The target is a thioredoxin-dependent peroxiredoxin, a peroxide-reducing enzyme, from unclassified Alphaproteobacteria.

Target sequence, possibly one domain of the protein: MTRPAVGEKAPLFKLPNQDGVMTDLADSLGQLVVIYFYPKALTSGCTVQACDLRDNWKTLQKQGVAVYGISPDQPKLLKKFQEVENLPFPLLSDSDHKVAELYGTWQEKSMYGRKYMGMARDSFLIGRDGTVISVLQKVKPAEHVGQILEAFSLSGS

Starting minibinder, 85 residues: QKKVIKRLIELIDDFIEFVSYEYPPFRDLDSEQLYRYFYSLAQLFERKSLEQVKKILPNLSKEQKEFLEAFYPFYQDMQEILRSQ

The site on the target spans a loop and helix from Pro39 to Gly45, a stretch from Pro72 to Lys80, and strands from Trp106 to Met119, with Tyr112 in a loop between them. All structures and effects on binding here are computed predictions, not measurements. Each design makes its swaps in the running best binder, initially the starting sequence.

## Design 1

Q: Binder Leu11 only grazes target Met111 and Tyr112, and binder Phe26 grazes target Lys40. Does L11A/F26Y weaken or strengthen the grip?

A: It weakens the predicted grip, so the starting design stays. Ala11 has no steady contact, Tyr26 remains marginal, and binder Asp14 leaves target Met111. The old residues may help support the binder's own fold.

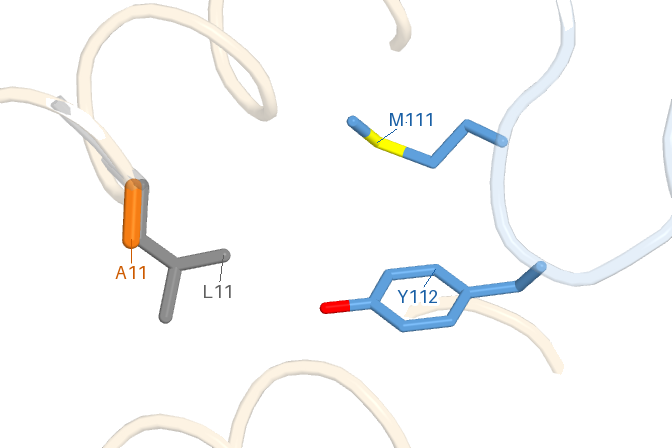
L11A beside target Met111 and Tyr112, with the old side chain gray, the new one orange and target residues blue. In every panel, a dashed line is a polar contact in that particular model; the description keeps to bonds found in a majority of the models.

## Design 2

Q: Binder Asp13 hydrogen-bonds to the backbone of target Ser44 and Gly45, while binder Glu17 touches target Pro39 and forms a salt bridge with Lys109. Suppose D13E/E17Q were present. Would this be a poorer binder?

A: Yes, a poorer one is predicted, and the swaps are dropped. Glu13 keeps the backbone bonds, but Gln17 lacks the salt bridge and binder Ile16 leaves target Thr43. Either the lost charge or the longer acid could be responsible.

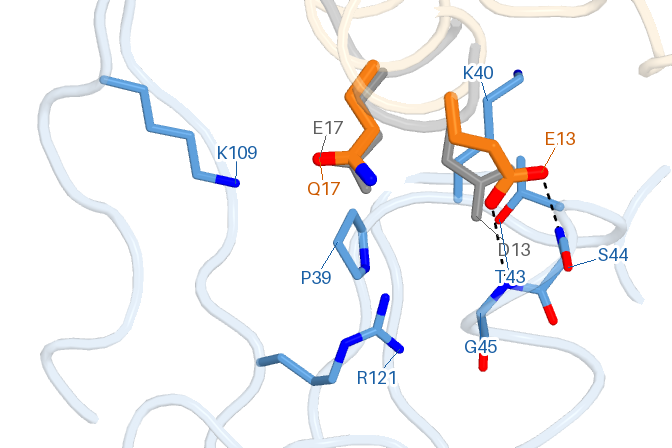
D13E/E17Q with target Pro39, Thr43, Ser44, Gly45 and Lys109.

## Design 3

Q: Binder Phe18 rests against target Met111, Arg114 and Tyr116, and binder Phe74 against target Tyr112. Evaluate F18I/F74Y: better binder, worse binder, or equivalent?

A: A far worse binder, as modelled, and not kept. Tyr74 still meets target Tyr112, but Ile18 misses target Arg114, which also loses its salt bridge to binder Glu69. A short, branched side chain probably covers this surface less well than a ring.

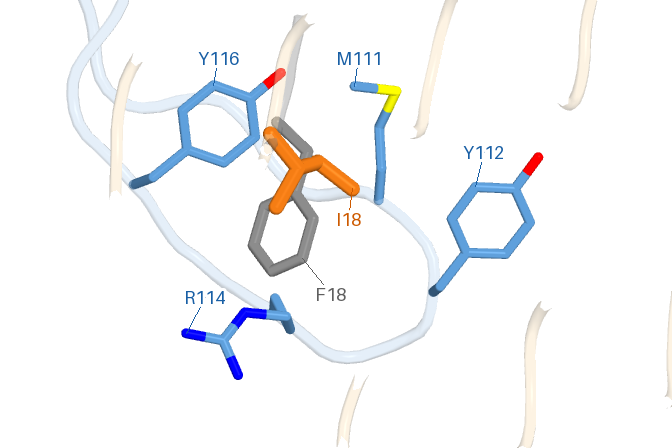
F18I with target Met111, Tyr112, Arg114 and Tyr116.

## Design 4

Q: Binder Tyr21 hydrogen-bonds to the backbone of target Pro39 and Met119 and nestles among Pro72, Trp106, Tyr116 and Gly118. Binder Pro73 touches target Tyr112. What happens to binding with Y21N/P73N?

A: Predicted binding increases, and this becomes the running best. Asn21 bonds to the backbone of target Met117, and Asn73 still touches target Tyr112. New hydrogen bonds join binder Glu17, Phe26 and Arg27 to target Met119, Lys40 and Pro39, respectively. A smaller residue 21 may let its neighbours settle closer, though neither swap is tested alone.

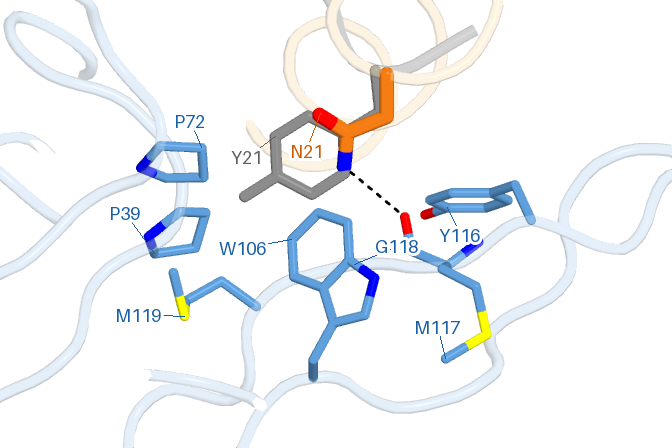
Y21N with target Pro39, Trp106, Tyr116, Met117 and Met119.

## Design 5

Q: Binder Ile9 brushes target Ser44, and binder Phe15 lies against target Met111 and Tyr112. What does I9E/F15T do to binding?

A: It greatly impairs modelled binding and is discarded. Glu9 finds no steady partner. Thr15 hydrogen-bonds to target Tyr112 but gives up Met111, suggesting that a small polar group cannot replace the ring's hydrophobic coverage.

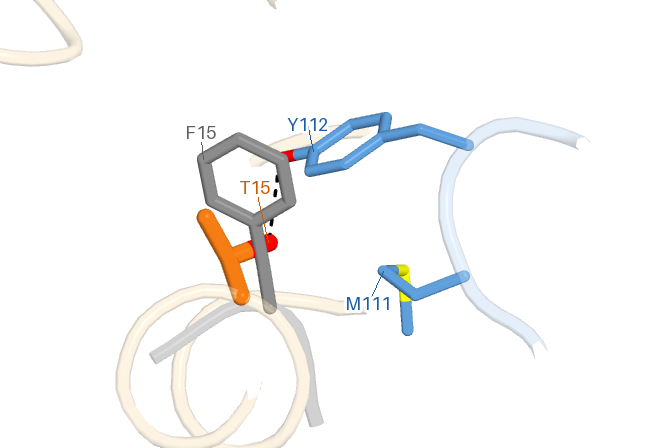
F15T with target Met111 and Tyr112.

## Design 6

Q: Binder Asp28 skims target Lys40 and Gln74, and binder Phe74 leans on target Tyr112. Does D28Y/F74S reduce affinity?

A: Yes, predicted affinity falls sharply, and the running best stands. Tyr28 reaches target Gln74, and Ser74 still touches target Tyr112, adding a bond through its own backbone. However, binder Ser20 and Phe26 lose their hydrogen bonds to target Lys40. The swaps may shift how the binder sits.

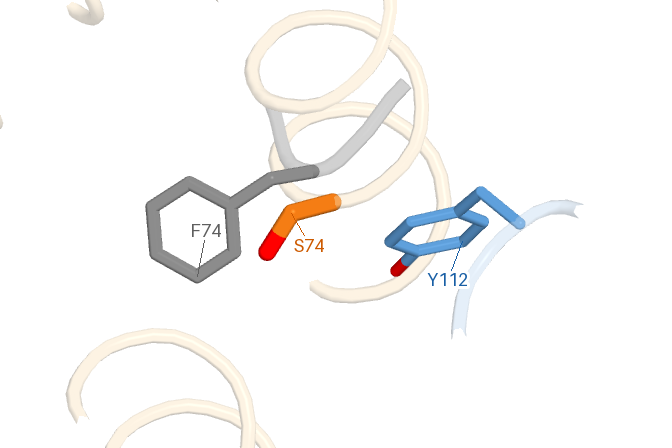
F74S with target Tyr112.

## Design 7

Q: Binder Glu17 touches target Pro39, pairs with Lys109 and bonds to the Met119 backbone. The backbone of binder Leu29 bonds to target Lys40. Does E17W/L29S weaken or strengthen the grip?

A: It greatly weakens the expected grip and is rejected. The binder cannot be placed reliably, so its new contacts are unknown. Bulky tryptophan plausibly fits poorly in the acid's polar surroundings, and losing leucine could unsettle the binder's loop.

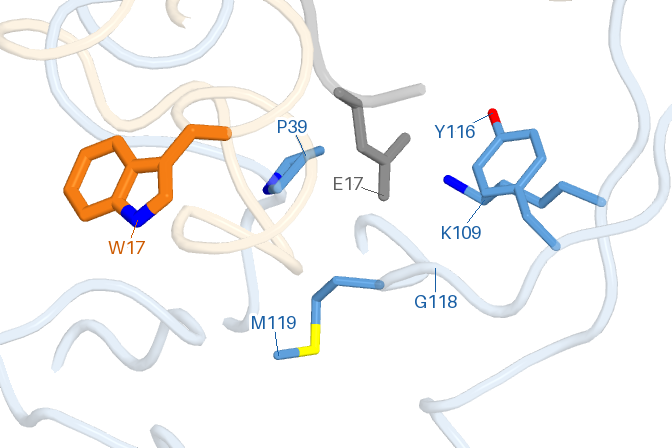
E17W laid onto the earlier design's pose, with target Pro39, Lys109 and Met119.

## Design 8

Q: Binder Glu17 pairs with target Lys109, and binder Phe18 covers target Met111, Arg114 and Tyr116. Suppose E17Q/F18W were present. Would binding be poorer?

A: Yes, far poorer in the prediction, so neither swap stays. Gln17 replaces the salt bridge with a neutral hydrogen bond, and Trp18 misses target Arg114 despite its size. Both charge and ring shape may matter here.

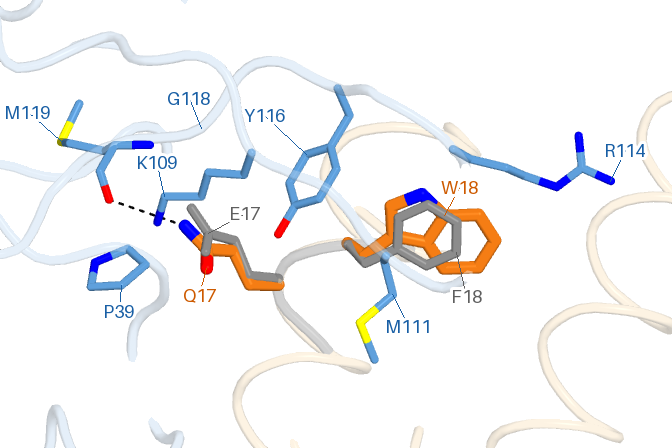
E17Q/F18W with target Lys109, Met111, Arg114, Tyr116 and Met119.

## Design 9

Q: Binder Asp13 bonds to the target backbone at Ser44 and Gly45, and binder Asn21 does so at Met117. Evaluate D13N/N21I: better, worse, or equivalent?

A: Far worse, by computation, and not carried forward. Asn13 hardly reaches its former partners, and Ile21 rests on target Tyr116 without a hydrogen bond. Backbone NH groups at the start of a helix generally favor a negative charge, which may explain why neutral asparagine lets go.

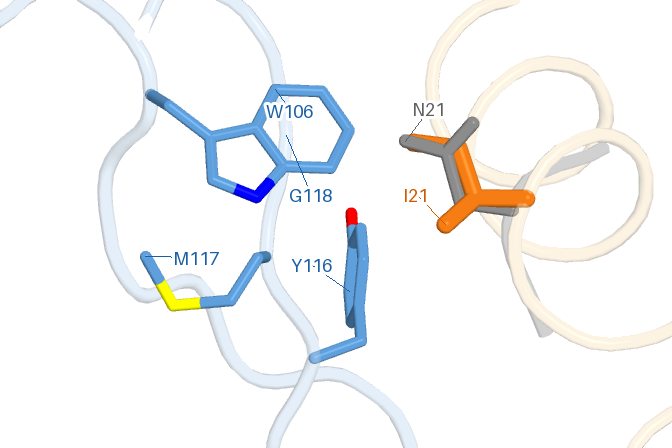
N21I with target Trp106, Tyr116, Met117 and Gly118.

## Design 10

Q: Binder Asn21 bonds to the backbone of target Met117, and binder Asn73 touches target Tyr112. What happens to binding if N21G/N73G is introduced?

A: Computed binding decreases, so both asparagines stay. Gly21 has no steady contact, Gly73 only grazes target Tyr112, and the hydrogen bonds that binder Glu17, Phe26 and Arg27 gained in design 4 disappear. Small size alone seems insufficient, and glycine may also loosen both helices.

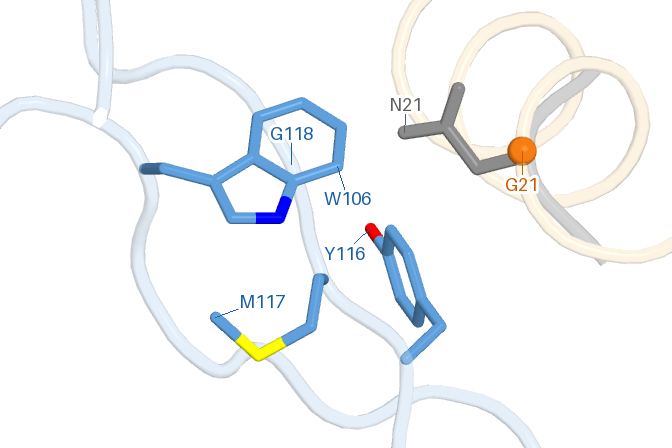
N21G with target Trp106, Tyr116, Met117 and Gly118.

## Design 11

Q: Binder Phe18 still covers target Met111, Arg114 and Tyr116, and binder Phe74 meets target Tyr112. What does F18I/F74Y do now that Y21N/P73N is present?

A: It severely impairs predicted binding and is dropped again. Ile18 misses target Arg114, Tyr74 moves to target Met111, and binder Arg7 and Leu11 take up contact with target Tyr112. Binder Asp13 loses its bonds to the target backbone, suggesting a disturbance that spreads across the interface.

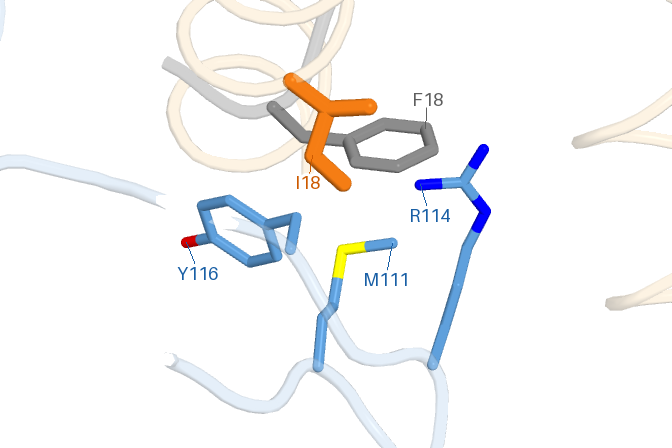
F18I with target Met111, Arg114 and Tyr116.

## Design 12

Q: Binder Leu11 lightly touches target Met111 and Tyr112, and binder Asp14 skims target Met111 and Tyr116. Does L11F/D14V reduce affinity?

A: Yes, modelled affinity drops, and the pair is set aside. Both new side chains settle against target Met111, so the contacts do not explain the result. Valine's poor suitability for helices is one possible cost.

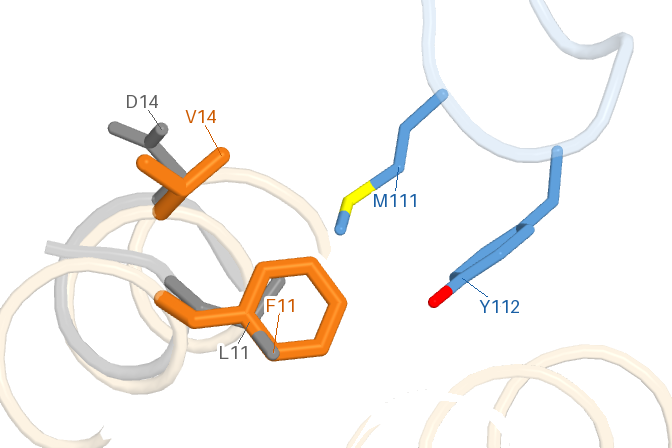
L11F/D14V with target Met111 and Tyr112.

## Design 13

Q: The backbones of binder Phe26 and Arg27 bond to target Lys40. Arg27, though near that lysine's like charge, also bonds to the backbone of target Pro39, touches Pro72 and forms a salt bridge with Asp73. Does F26R/R27G weaken or strengthen the grip?

A: It weakens the computed grip greatly, leaving the running best unchanged. Arg26 has no stable contact, Gly27 keeps only its backbone bond, and binder Leu29 releases target Lys40. Losing these contacts probably outweighs any relief from charge repulsion.

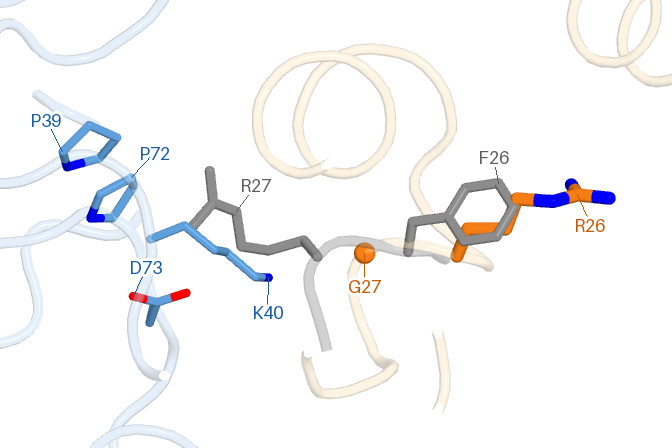
F26R/R27G with target Pro39, Lys40, Pro72 and Asp73.

## Design 14

Q: Binder Phe18 sits on target Met111, Arg114 and Tyr116, while binder Tyr23 just brushes that arginine. Suppose F18Y/Y23K were present. Would this be a poorer binder?

A: Yes, a far poorer one is expected, and it is not kept. Tyr18 retains the same partners and Lys23 has no steady one, while binder Phe26 and Arg27 lose bonds to target Lys40 and Pro39, respectively. The local contacts explain little, though burying a hydroxyl or placing lysine near target Arg114 could be costly.

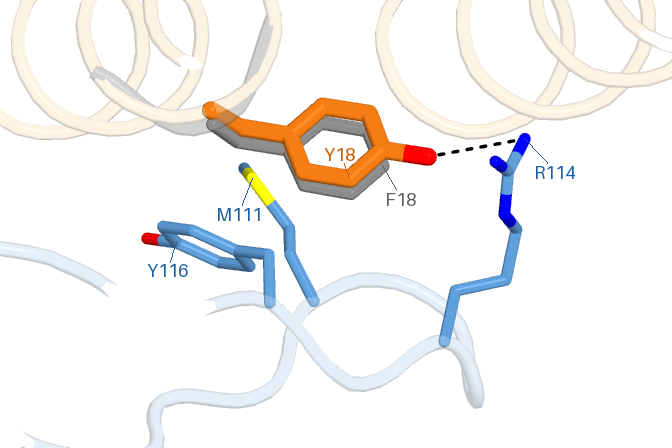
F18Y with target Met111, Arg114 and Tyr116.

## Design 15

Q: Binder Asp13 holds the backbone of target Ser44 and Gly45, and binder Phe15 contacts target Met111 and Tyr112. Evaluate D13H/F15Y: better, worse, or equivalent?

A: Far worse, as predicted by the computation, and discarded. Tyr15 keeps the ring's partners, but His13 trades the backbone bonds for contact with target Pro39 and a hydrogen bond to target Arg121. Losing the acid at the target helix is a likely cause, although the added hydroxyl may contribute.

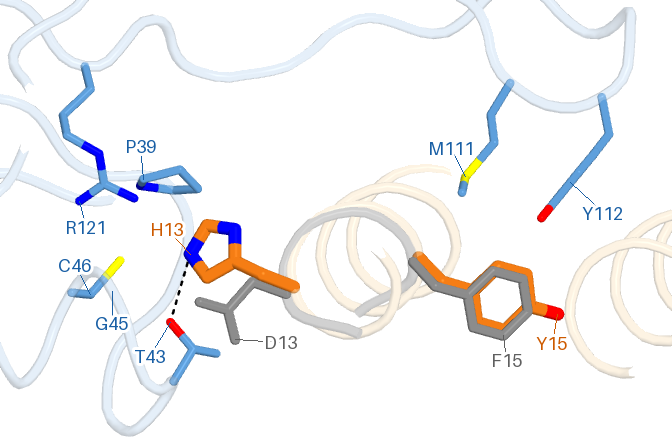
D13H/F15Y with target Pro39, Gly45, Met111, Tyr112 and Arg121.

## Design 16

Q: Binder Tyr23 grazes target Arg114, and binder Phe74 rests on target Tyr112. What happens to binding with Y23S/F74H?

A: Predicted binding decreases steeply, so the running best holds. No trustworthy arrangement of the complex emerges, and contacts cannot be assigned. Replacing two large aromatic residues with smaller, more polar ones may undermine the binder's own packing as well as the interface.

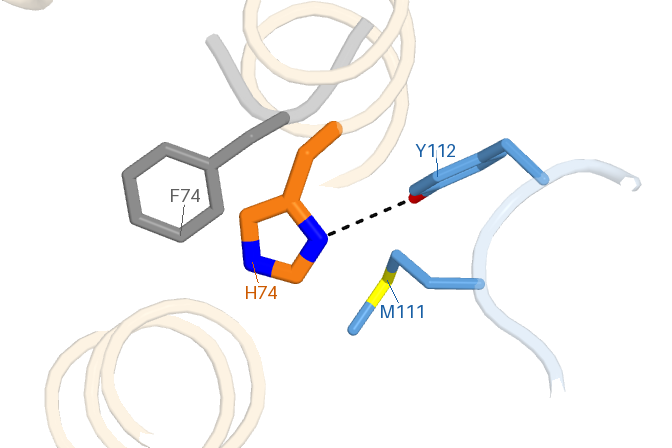
F74H with target Met111 and Tyr112.

## Design 17

Q: Binder Glu22 forms a salt bridge with target Arg114 and touches Tyr116, while binder Ala70 scarcely reaches target Tyr112. What does E22L/A70L do to binding?

A: It enhances predicted binding and becomes the running best. Both leucines lie against target Arg114, which has a salt bridge to binder Glu66. Binder Asp13, Asp14 and Asn21 gain contact with target Thr43, Met111 and Tyr116, respectively, although binder Glu17 loses its bond to target Met119. The leucines probably cradle the arginine's hydrocarbon stem while its charge stays paired, but their separate contributions are unknown.

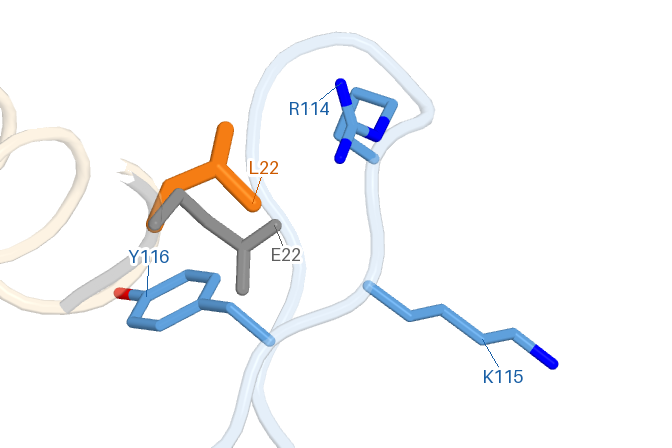
E22L with target Arg114, Lys115 and Tyr116.

## The overall best

The best design carries Y21N/E22L/A70L/P73N. It is predicted to bind better than the start, and its interface is modelled with confidence.

Final sequence: QKKVIKRLIELIDDFIEFVSNLYPPFRDLDSEQLYRYFYSLAQLFERKSLEQVKKILPNLSKEQKEFLELFYNFYQDMQEILRSQ

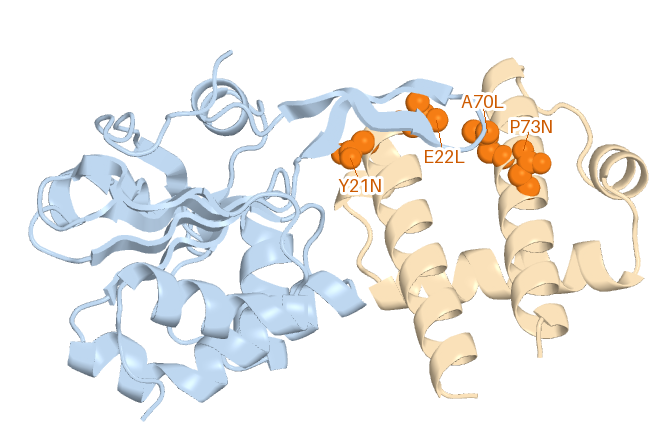
The whole final complex, with the target pale blue, the binder pale orange and side chains that differ from the start as orange spheres.

## What this target wants

Because every design changes two residues, preferences at single positions are inferences. The predictions favor two acids on the binder's first helix: Asp13 for the backbone of target Ser44 and Gly45, and Glu17 for target Lys109. They also favor phenylalanine at binder positions 15, 18 and 74, together covering target Met111, Tyr112, Arg114 and Tyr116.

Asparagines at binder positions 21 and 73 are favored as a pair, as are leucines at 22 and 70 against target Arg114. Elsewhere, the best model pairs binder Arg27 with target Asp73 and binder Asp30 with target Lys80, and holds target Lys40 through binder Ser20 and the backbones of Phe26, Arg27 and Leu29.

The predictions disfavor designs that neutralize binder Asp13 or Glu17, alter those three phenylalanines even to tyrosine, put isoleucine at position 21, or put glycine at 21, 27 or 73. Extra hydrophobic contact is not enough in itself: it accompanies better predicted binding around target Arg114, but worse when added at binder positions 11 and 14 beside target Met111.